Engineer: How does an antibody grip a surface where exposed carboxylates sit beside hydrophobic side chains and arginines? The target is a glutathione S-transferase domain protein from Actinomycetes, and the binder is an antibody Fv, numbered sequentially along each chain.

Target: MTVDETLLHLCTPAERAAYELAGRIAPPSLDEVGFVHLSTPDQVALPAQRLFAGRTDLSLLVVDPAVLTDAGVEVRWEPGVPGDPESMRFPHAYGAVPAEAIRAVLPYPPGPDGFTAPQLP

Starting Fv: VH: QVQLVQSGAEVKKPGASVKVSCKASGYIFTNDYMNWVRQAPRQGLEWMGMIDPYNGDTRYAQKFKDRVTMTRDTSTSTVYMELSSLRSEDTAVYYCARRDSKIGGGGFAYWGQGTLVTVSS VL: DIVMTQTPLSLSVTPGQPASISCRSSESLLLYGGYISLYWYLHKPGQPPQLLIYLASNRYSGVPDRFSGSGSGTDFTLKISRVEAEDVGVYYCMQIRDWPKTFGGGTKVEIK

Folding the sequences together gives this model.
Amino acid sequence: MTVDETLLHLCTPAERAAYELAGRIAPPSLDEVGFVHLSTPDQVALPAQRLFAGRTDLSLLVVDPAVLTDAGVEVRWEPGVPGDPESMRFPHAYGAVPAEAIRAVLPYPPGPDGFTAPQLP
Amino acid sequence: QVQLVQSGAEVKKPGASVKVSCKASGYIFTNDYMNWVRQAPRQGLEWMGMIDPYNGDTRYAQKFKDRVTMTRDTSTSTVYMELSSLRSEDTAVYYCARRDSKIGGGGFAYWGQGTLVTVSS
Amino acid sequence: DIVMTQTPLSLSVTPGQPASISCRSSESLLLYGGYISLYWYLHKPGQPPQLLIYLASNRYSGVPDRFSGSGSGTDFTLKISRVEAEDVGVYYCMQIRDWPKTFGGGTKVEIK
């Protein structure tokens, strides 16, 4: 696994609008647990299905990890939540993600049987 | 190392305003929220609100919403809390505080030294 | 608003003996995924508050291992296995589960 792996932030339309106004990704989790939840393309279907089953209006924000490093935002690879297996590690950004780190905004609708790995350009 | 240095003690009359400053150093000023907490004599701790120094966005406890204004100056790495229409029950020590970005959660790891505001006729 | 209720209001402890402080929240402090939004502080006279425990059970850097936090849901406990003179002060629990952030009313710990 390399530090160049694609990082994604899953969000609702309301969250996306709030981030655009704020100029950065600073969701409630940052204040609550100290980090922003991120996922790899292979991982993101799991939190999408856990949190947003049935939603058709989600977005994926593609995040450049090099810009996070330059901004002093550490990414730690940790179990997504307490109780997840130690081998199941998700990227957590320990700080707000600056707007400059967002490379793309992609729609993320579910397939017929729920969310699946996204098709990235 | 993180330091939060607050302005000095103030004595005010009822109906006046007070503006307390908190100068931050030892970290990237715009990366974390700044919280304000007060303690009246013989009382517990009370959260007043917080400001995002990145963009100036604020969130206030409902109790203070109409009387508190929090601002920041990124050029001096300083946040301000102004409380207007002072009453005797606003006599308190006012603290700025922030979380440690190296740990999880939003617990206040760094505190200013406190600013005593005395409201008396 | 989430109300945080601490008991007892005060403790007088013989040095070297244990102390236990209870904090009860009016609503569950459980966040999605099992994180618990509960924090403990010590406020010594003449000093700002200091963080002891974050996310219910984790000791903050530099906090002696005689301090431990536990609990889930709405019931939380801070334990001091052997109280020392430097532990004198007022202990507060705090939640960040919902806005406004709220503290318990405090528990004063004194040495007999």

Analyst: It has to replace the water it strips from charged groups with polar partners, while covering the nonpolar patches. Every structure and binding outcome here is computed, and none is measured. Each variant is compared with the parent sequence, the best design up to that point.

Engineer: Can the light-chain L55R variant out-bind the starting sequence?

Analyst: No, it is predicted to fall short. L55, in CDR-L2, grazes target E32, and with arginine there is no reliable bound pose. A positive charge near a glutamate looks attractive, but proximity alone does not ensure the geometry of a salt bridge.

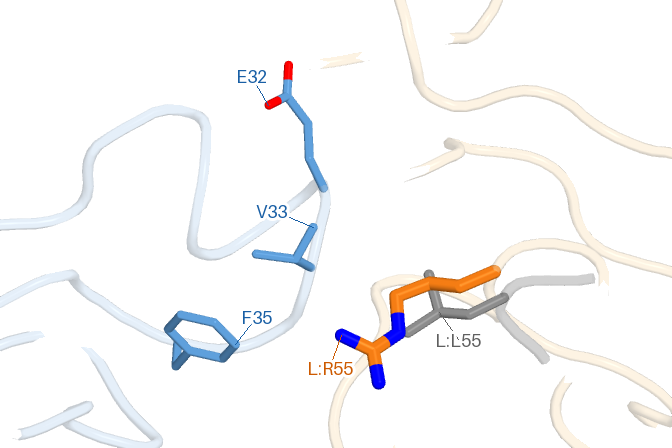
Light-chain L55R, with the old side chain gray, the new one orange, and target E32, V33 and F35 blue. Here and below, any dashes link polar atoms that lie close in one sampled model; the text goes by what most predictions agree on, which may be fewer bonds.

Engineer: True or false: light-chain I96R would boost affinity for the target.

Analyst: False; predicted affinity goes down. I96, in CDR-L3, rests against D31 on a target helix, and the variant has no convincing placement. Arginine complements that aspartate in charge, but may be too long for the space.

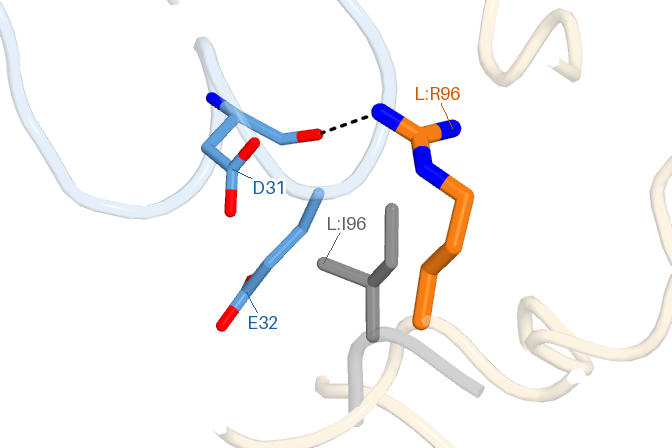
Light-chain I96R beside target D31 and E32.

Engineer: What does light-chain Y32V do to affinity?

Analyst: Lowers it, in the prediction. This CDR-L1 tyrosine lies against target L51, a helical residue. With valine the complex becomes uncertain, perhaps because a short branched side chain cannot reach the leucine as the ring does.

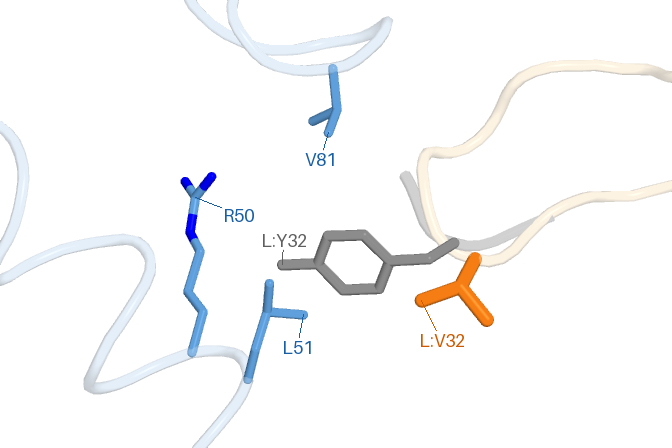
Light-chain Y32V with target R50, L51 and V81.

Engineer: Can heavy-chain R99W/light-chain Y32W out-bind the parent sequence?

Analyst: No, it is expected to fall short. R99, in CDR-H3, leans on target G34 and hydrogen-bonds to its backbone, while light-chain Y32 covers target L51. No dependable pose emerges with the tryptophans. Their broad rings may fit poorly, but the blame cannot be divided.

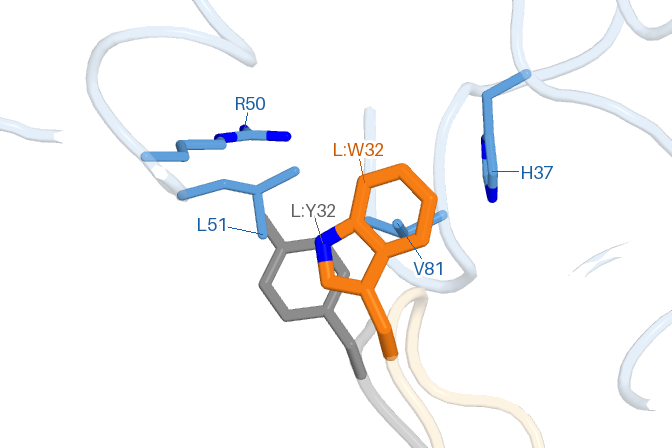
Light-chain Y32W, laid onto the parent's pose, near target H37, R50, L51 and V81.

Engineer: True or false: heavy-chain Y54F/light-chain W99K would boost affinity.

Analyst: True, modelled affinity goes up, and both changes enter the parent sequence. In CDR-H2, F54 gives up tyrosine's hydrogen bond to the target G23 backbone but still lies against G23 and R24. In CDR-L3, a tryptophan that only skims target D31 becomes a lysine that forms a salt bridge with it, as light-chain K101 already does. Light-chain Y32 also gains contact with target H37. The salt bridge is a plausible cause, though neither change is tested alone.

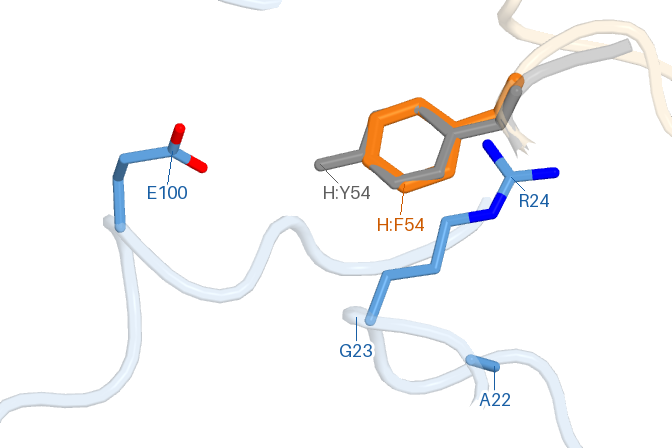
Heavy-chain Y54F with target A22, G23, R24 and E100.

Engineer: What does heavy-chain Y33A/light-chain Y39F do to affinity?

Analyst: Lowers it sharply, by prediction, leaving no trustworthy pose. In the parent sequence, Y33 of CDR-H1 brushes target A26 and D31, and Y39 of CDR-L1 hydrogen-bonds to the target E32 backbone. Alanine removes a ring and phenylalanine removes a hydroxyl; either loss could matter.

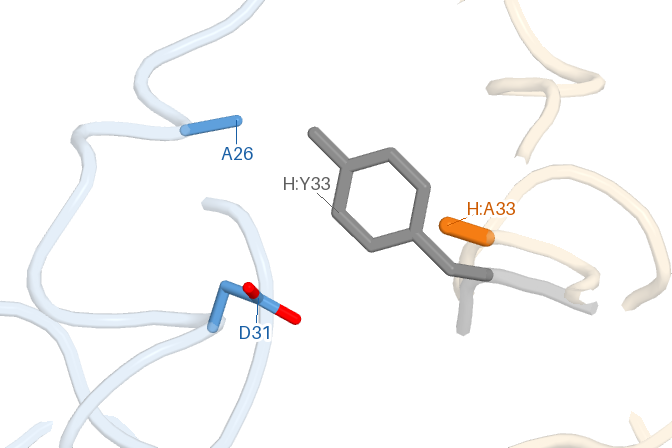
Heavy-chain Y33A beside target A26 and D31.

Engineer: Can heavy-chain K102Q/light-chain I96V out-bind the parent sequence?

Analyst: Yes, it is predicted to, and both changes carry forward. Q102, in CDR-H3, keeps the hydrogen bond to target R76, which uses the binder's backbone. Light-chain V96 rests against target D31 as isoleucine does, with one less carbon. These unchanged contacts do not explain the gain.

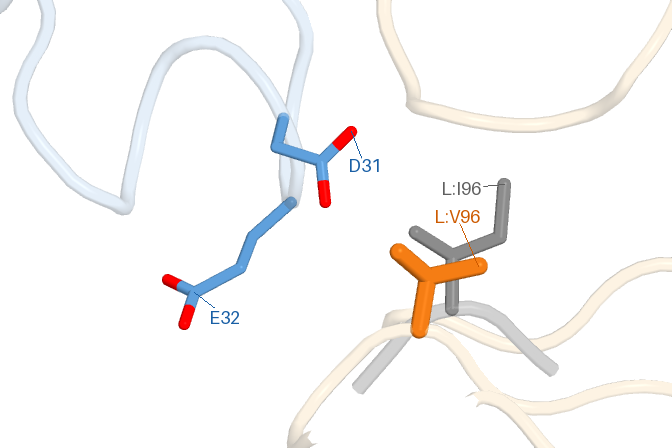
Light-chain I96V beside target D31 and E32.

Engineer: True or false: heavy-chain G106K/light-chain R97K would boost affinity.

Analyst: False; computed affinity goes far down. G106 in CDR-H3 lightly touches target D31 and E32, and R97 in CDR-L3 just reaches E32. The variant cannot be placed reliably. Despite the nearby acids, there may be no room for lysine in the glycine's place, though the light-chain change could also contribute.

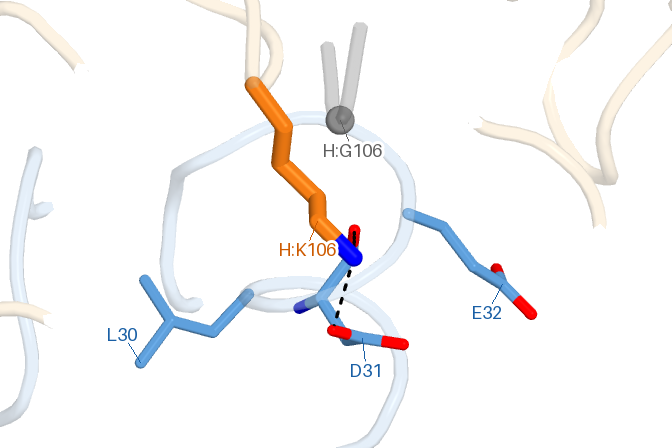
Heavy-chain G106K with target L30, D31 and E32.

Engineer: What does heavy-chain Q102K do to affinity?

Analyst: Nothing meaningful; predicted affinity holds steady, and the parent sequence keeps glutamine. Either residue makes the backbone hydrogen bond to target R76. Since this reversal costs essentially nothing, light-chain I96V probably accounts for the earlier paired gain.

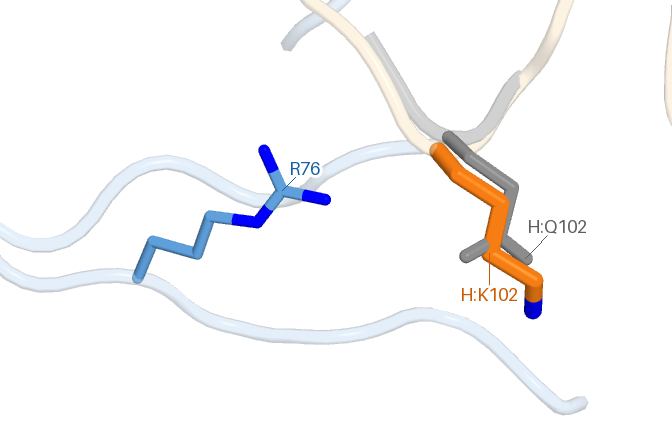
Heavy-chain Q102K beside target R76.

Engineer: Can heavy-chain G104P out-bind the parent sequence?

Analyst: Yes, in the prediction it can, so proline stays. This CDR-H3 glycine skims target V33 and Y94, and proline adds only a light touch on F35. Elsewhere, heavy-chain Y33 settles against target D31, while light-chain V96 loses its packing there and light-chain Y39 loses its hydrogen bond to target E32. Proline restricts the backbone, so it may hold the loop in a shape that suits the site.

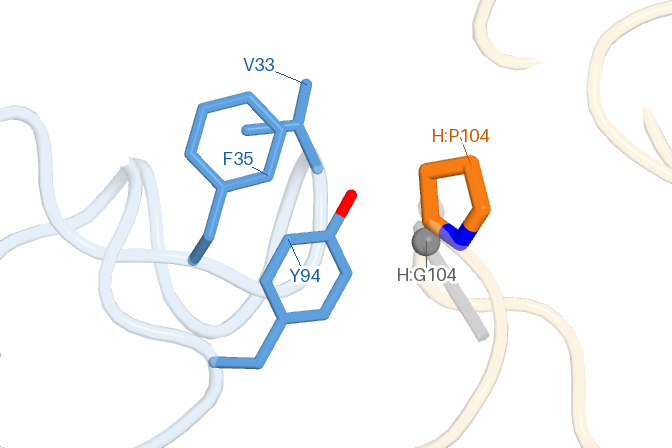
Heavy-chain G104P with target V33, F35 and Y94.

Engineer: True or false: heavy-chain P104W would boost affinity.

Analyst: False; expected affinity drops steeply. Proline's glancing contacts with target V33, F35 and Y94 give way to an uncertain complex. Those neighbours are largely hydrophobic, but tryptophan is probably too bulky for a place that accepts glycine and proline, and it gives up proline's restraint.

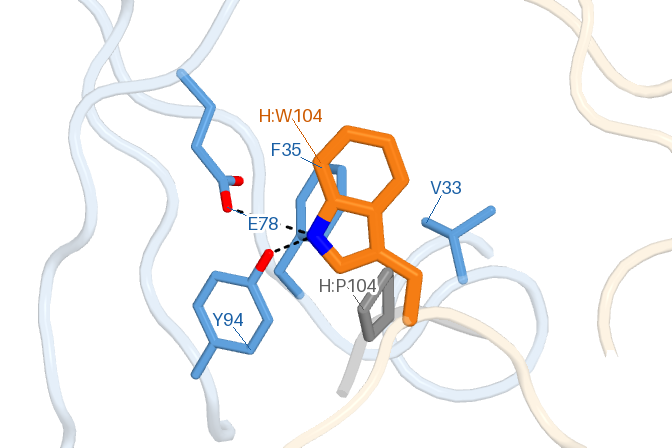
Heavy-chain P104W with target V33, F35, E78 and Y94.

Engineer: What does heavy-chain D52M/light-chain K99F do to affinity?

Analyst: Lowers it greatly, as modelled, with no credible pose. D52 in CDR-H2 forms a salt bridge with target R24, and light-chain K99 forms one with target D31. Nonpolar replacements can make neither, which likely explains the loss, although their separate costs are unknown.

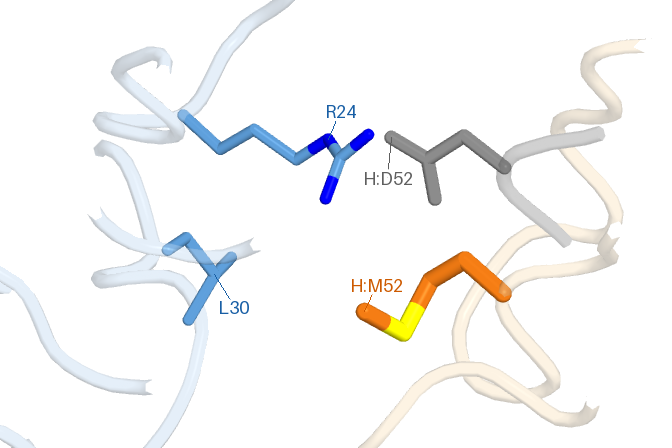
Heavy-chain D52M near target R24 and L30.

Engineer: Can heavy-chain S101N/light-chain Y35R out-bind the parent sequence?

Analyst: No, it is predicted to fall far short. S101 in CDR-H3 grazes target R76 and Y94, while asparagine grazes only Y94. Y35 in CDR-L1 covers target V33 and F35; arginine keeps F35, loses V33 and forms a salt bridge with E78 on a target strand. The new ion pair may be a poor trade for aromatic packing, though the asparagine could share the blame.

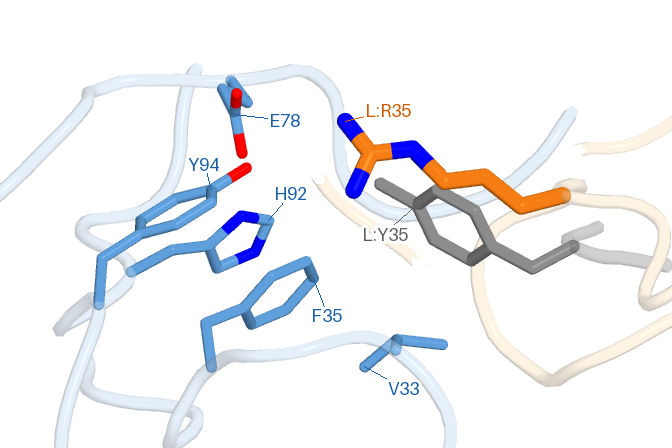
Light-chain Y35R with target V33, F35, E78, H92 and Y94.

Engineer: True or false: heavy-chain D32E would boost affinity.

Analyst: True, computed affinity goes up, and glutamate joins the parent sequence. It keeps the charge and adds a methylene at this CDR-H1 position. Neither residue touches the target consistently, so the contacts leave the gain unexplained.

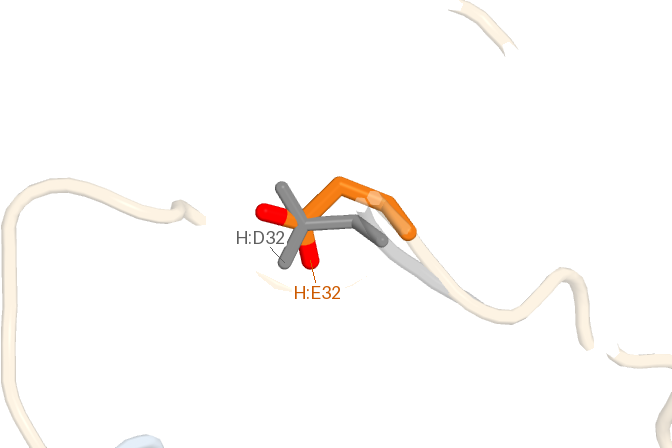
Heavy-chain D32E, with no target residue close enough to be drawn.

Engineer: What does heavy-chain R99S do to affinity?

Analyst: Lowers it, according to the prediction. Arginine leans on G34 in a target loop, whereas serine makes no lasting contact. The backbone-to-backbone hydrogen bond between heavy-chain G106 and target E32 also disappears, suggesting that the long arginine helps position the rest of CDR-H3.

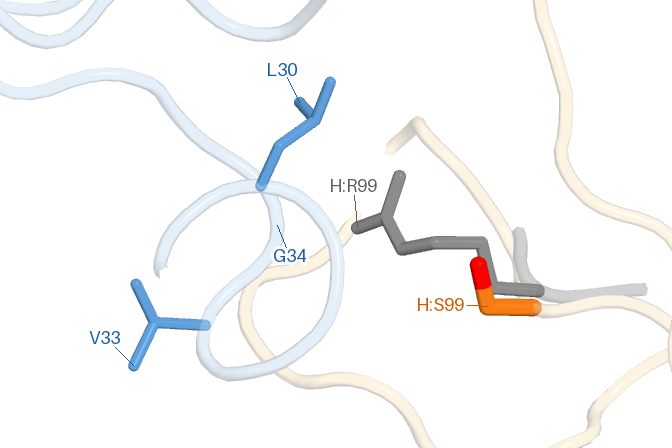
Heavy-chain R99S with target L30, V33 and G34.

Engineer: Can light-chain Y32D/G33D out-bind the parent sequence?

Analyst: No, its modelled binding falls short. Y32 nestles against target H37, L51 and V81, and aspartate holds none of these contacts. Next door, a glycine that skims target G80, V81 and P82 becomes an aspartate that touches and hydrogen-bonds to H37. Light-chain Y35 also picks up target P82. Apparently these additions do not repay the loss of the ring.

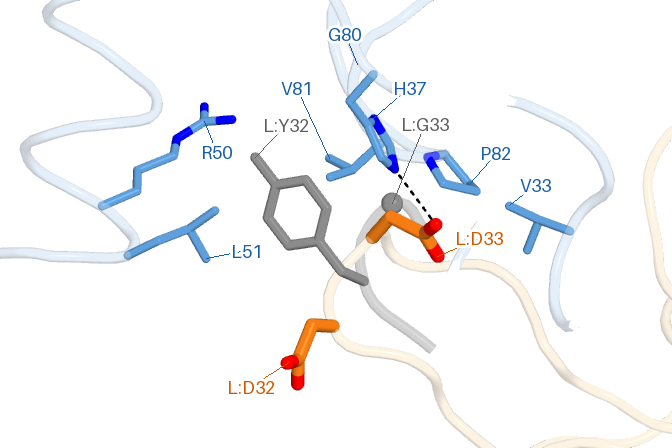
Light-chain Y32D/G33D with target residues including H37, L51, G80, V81 and P82.

Engineer: True or false: heavy-chain G105L/light-chain Y32F would boost affinity.

Analyst: False; predicted affinity falls a long way, and the pose is unresolved. G105 in CDR-H3 hydrogen-bonds backbone to backbone with target V33, a close approach that leucine could obstruct. Phenylalanine retains the ring that light-chain Y32 sets against target H37, L51 and V81, but lacks the hydroxyl. Crowding at the glycine is a reasonable guess, though the changes are not separated.

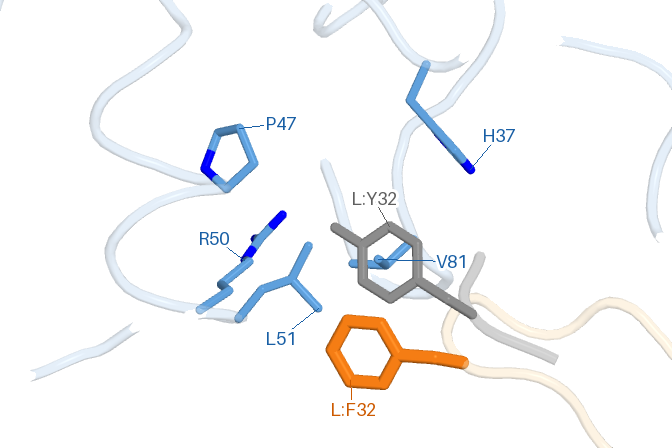
Light-chain Y32F, laid onto the parent's pose, near target H37, P47, R50, L51 and V81.

Engineer: Which design is best overall?

Analyst: The one carrying heavy-chain D32E/Y54F/K102Q/G104P and light-chain I96V/W99K. It is predicted to bind far better than the start, with a confidently modelled interface.

Final Fv: VH: QVQLVQSGAEVKKPGASVKVSCKASGYIFTNEYMNWVRQAPRQGLEWMGMIDPFNGDTRYAQKFKDRVTMTRDTSTSTVYMELSSLRSEDTAVYYCARRDSQIPGGGFAYWGQGTLVTVSS VL: DIVMTQTPLSLSVTPGQPASISCRSSESLLLYGGYISLYWYLHKPGQPPQLLIYLASNRYSGVPDRFSGSGSGTDFTLKISRVEAEDVGVYYCMQVRDKPKTFGGGTKVEIK

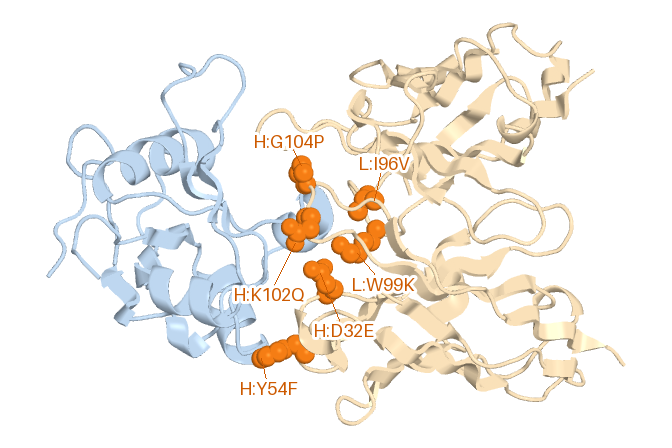
The whole final complex, with the target pale blue, the binder pale orange, and side chains that differ from the start as orange spheres.

Engineer: So what does this target want from a binder?

Analyst: The predictions favor charge pairing at specific places: light-chain K99 and K101 at target D31, and heavy-chain D52 at target R24. Packing surrounds these pairs, with heavy-chain Y33 and M50 against target D31 and heavy-chain F54 over target G23 and R24. Heavy-chain T30 and N55 add hydrogen bonds to target R24 and A22, respectively.

On the hydrophobic patches they favor tyrosines: light-chain Y32 against target H37, L51 and V81, and light-chain Y35 against target V33 and F35, with light-chain L31 alongside. In heavy-chain CDR-H3 they favor arginine at 99, proline at 104, and glycines at 105 and 106, whose backbones bond to the target's. Heavy-chain 102 accepts lysine or glutamine. Valine at light-chain 96 appears preferable, as does glutamate at heavy-chain 32, for reasons the contacts do not reveal.

The predictions disfavor variants that put bulk at heavy-chain 104 to 106, strip away the interface's aromatic rings, or make the salt-bridging residues nonpolar, though much of that evidence comes from paired changes. They also disfavor arginine at light-chain 55 and 96, so a nearby target acid is not reason enough to add a positive charge.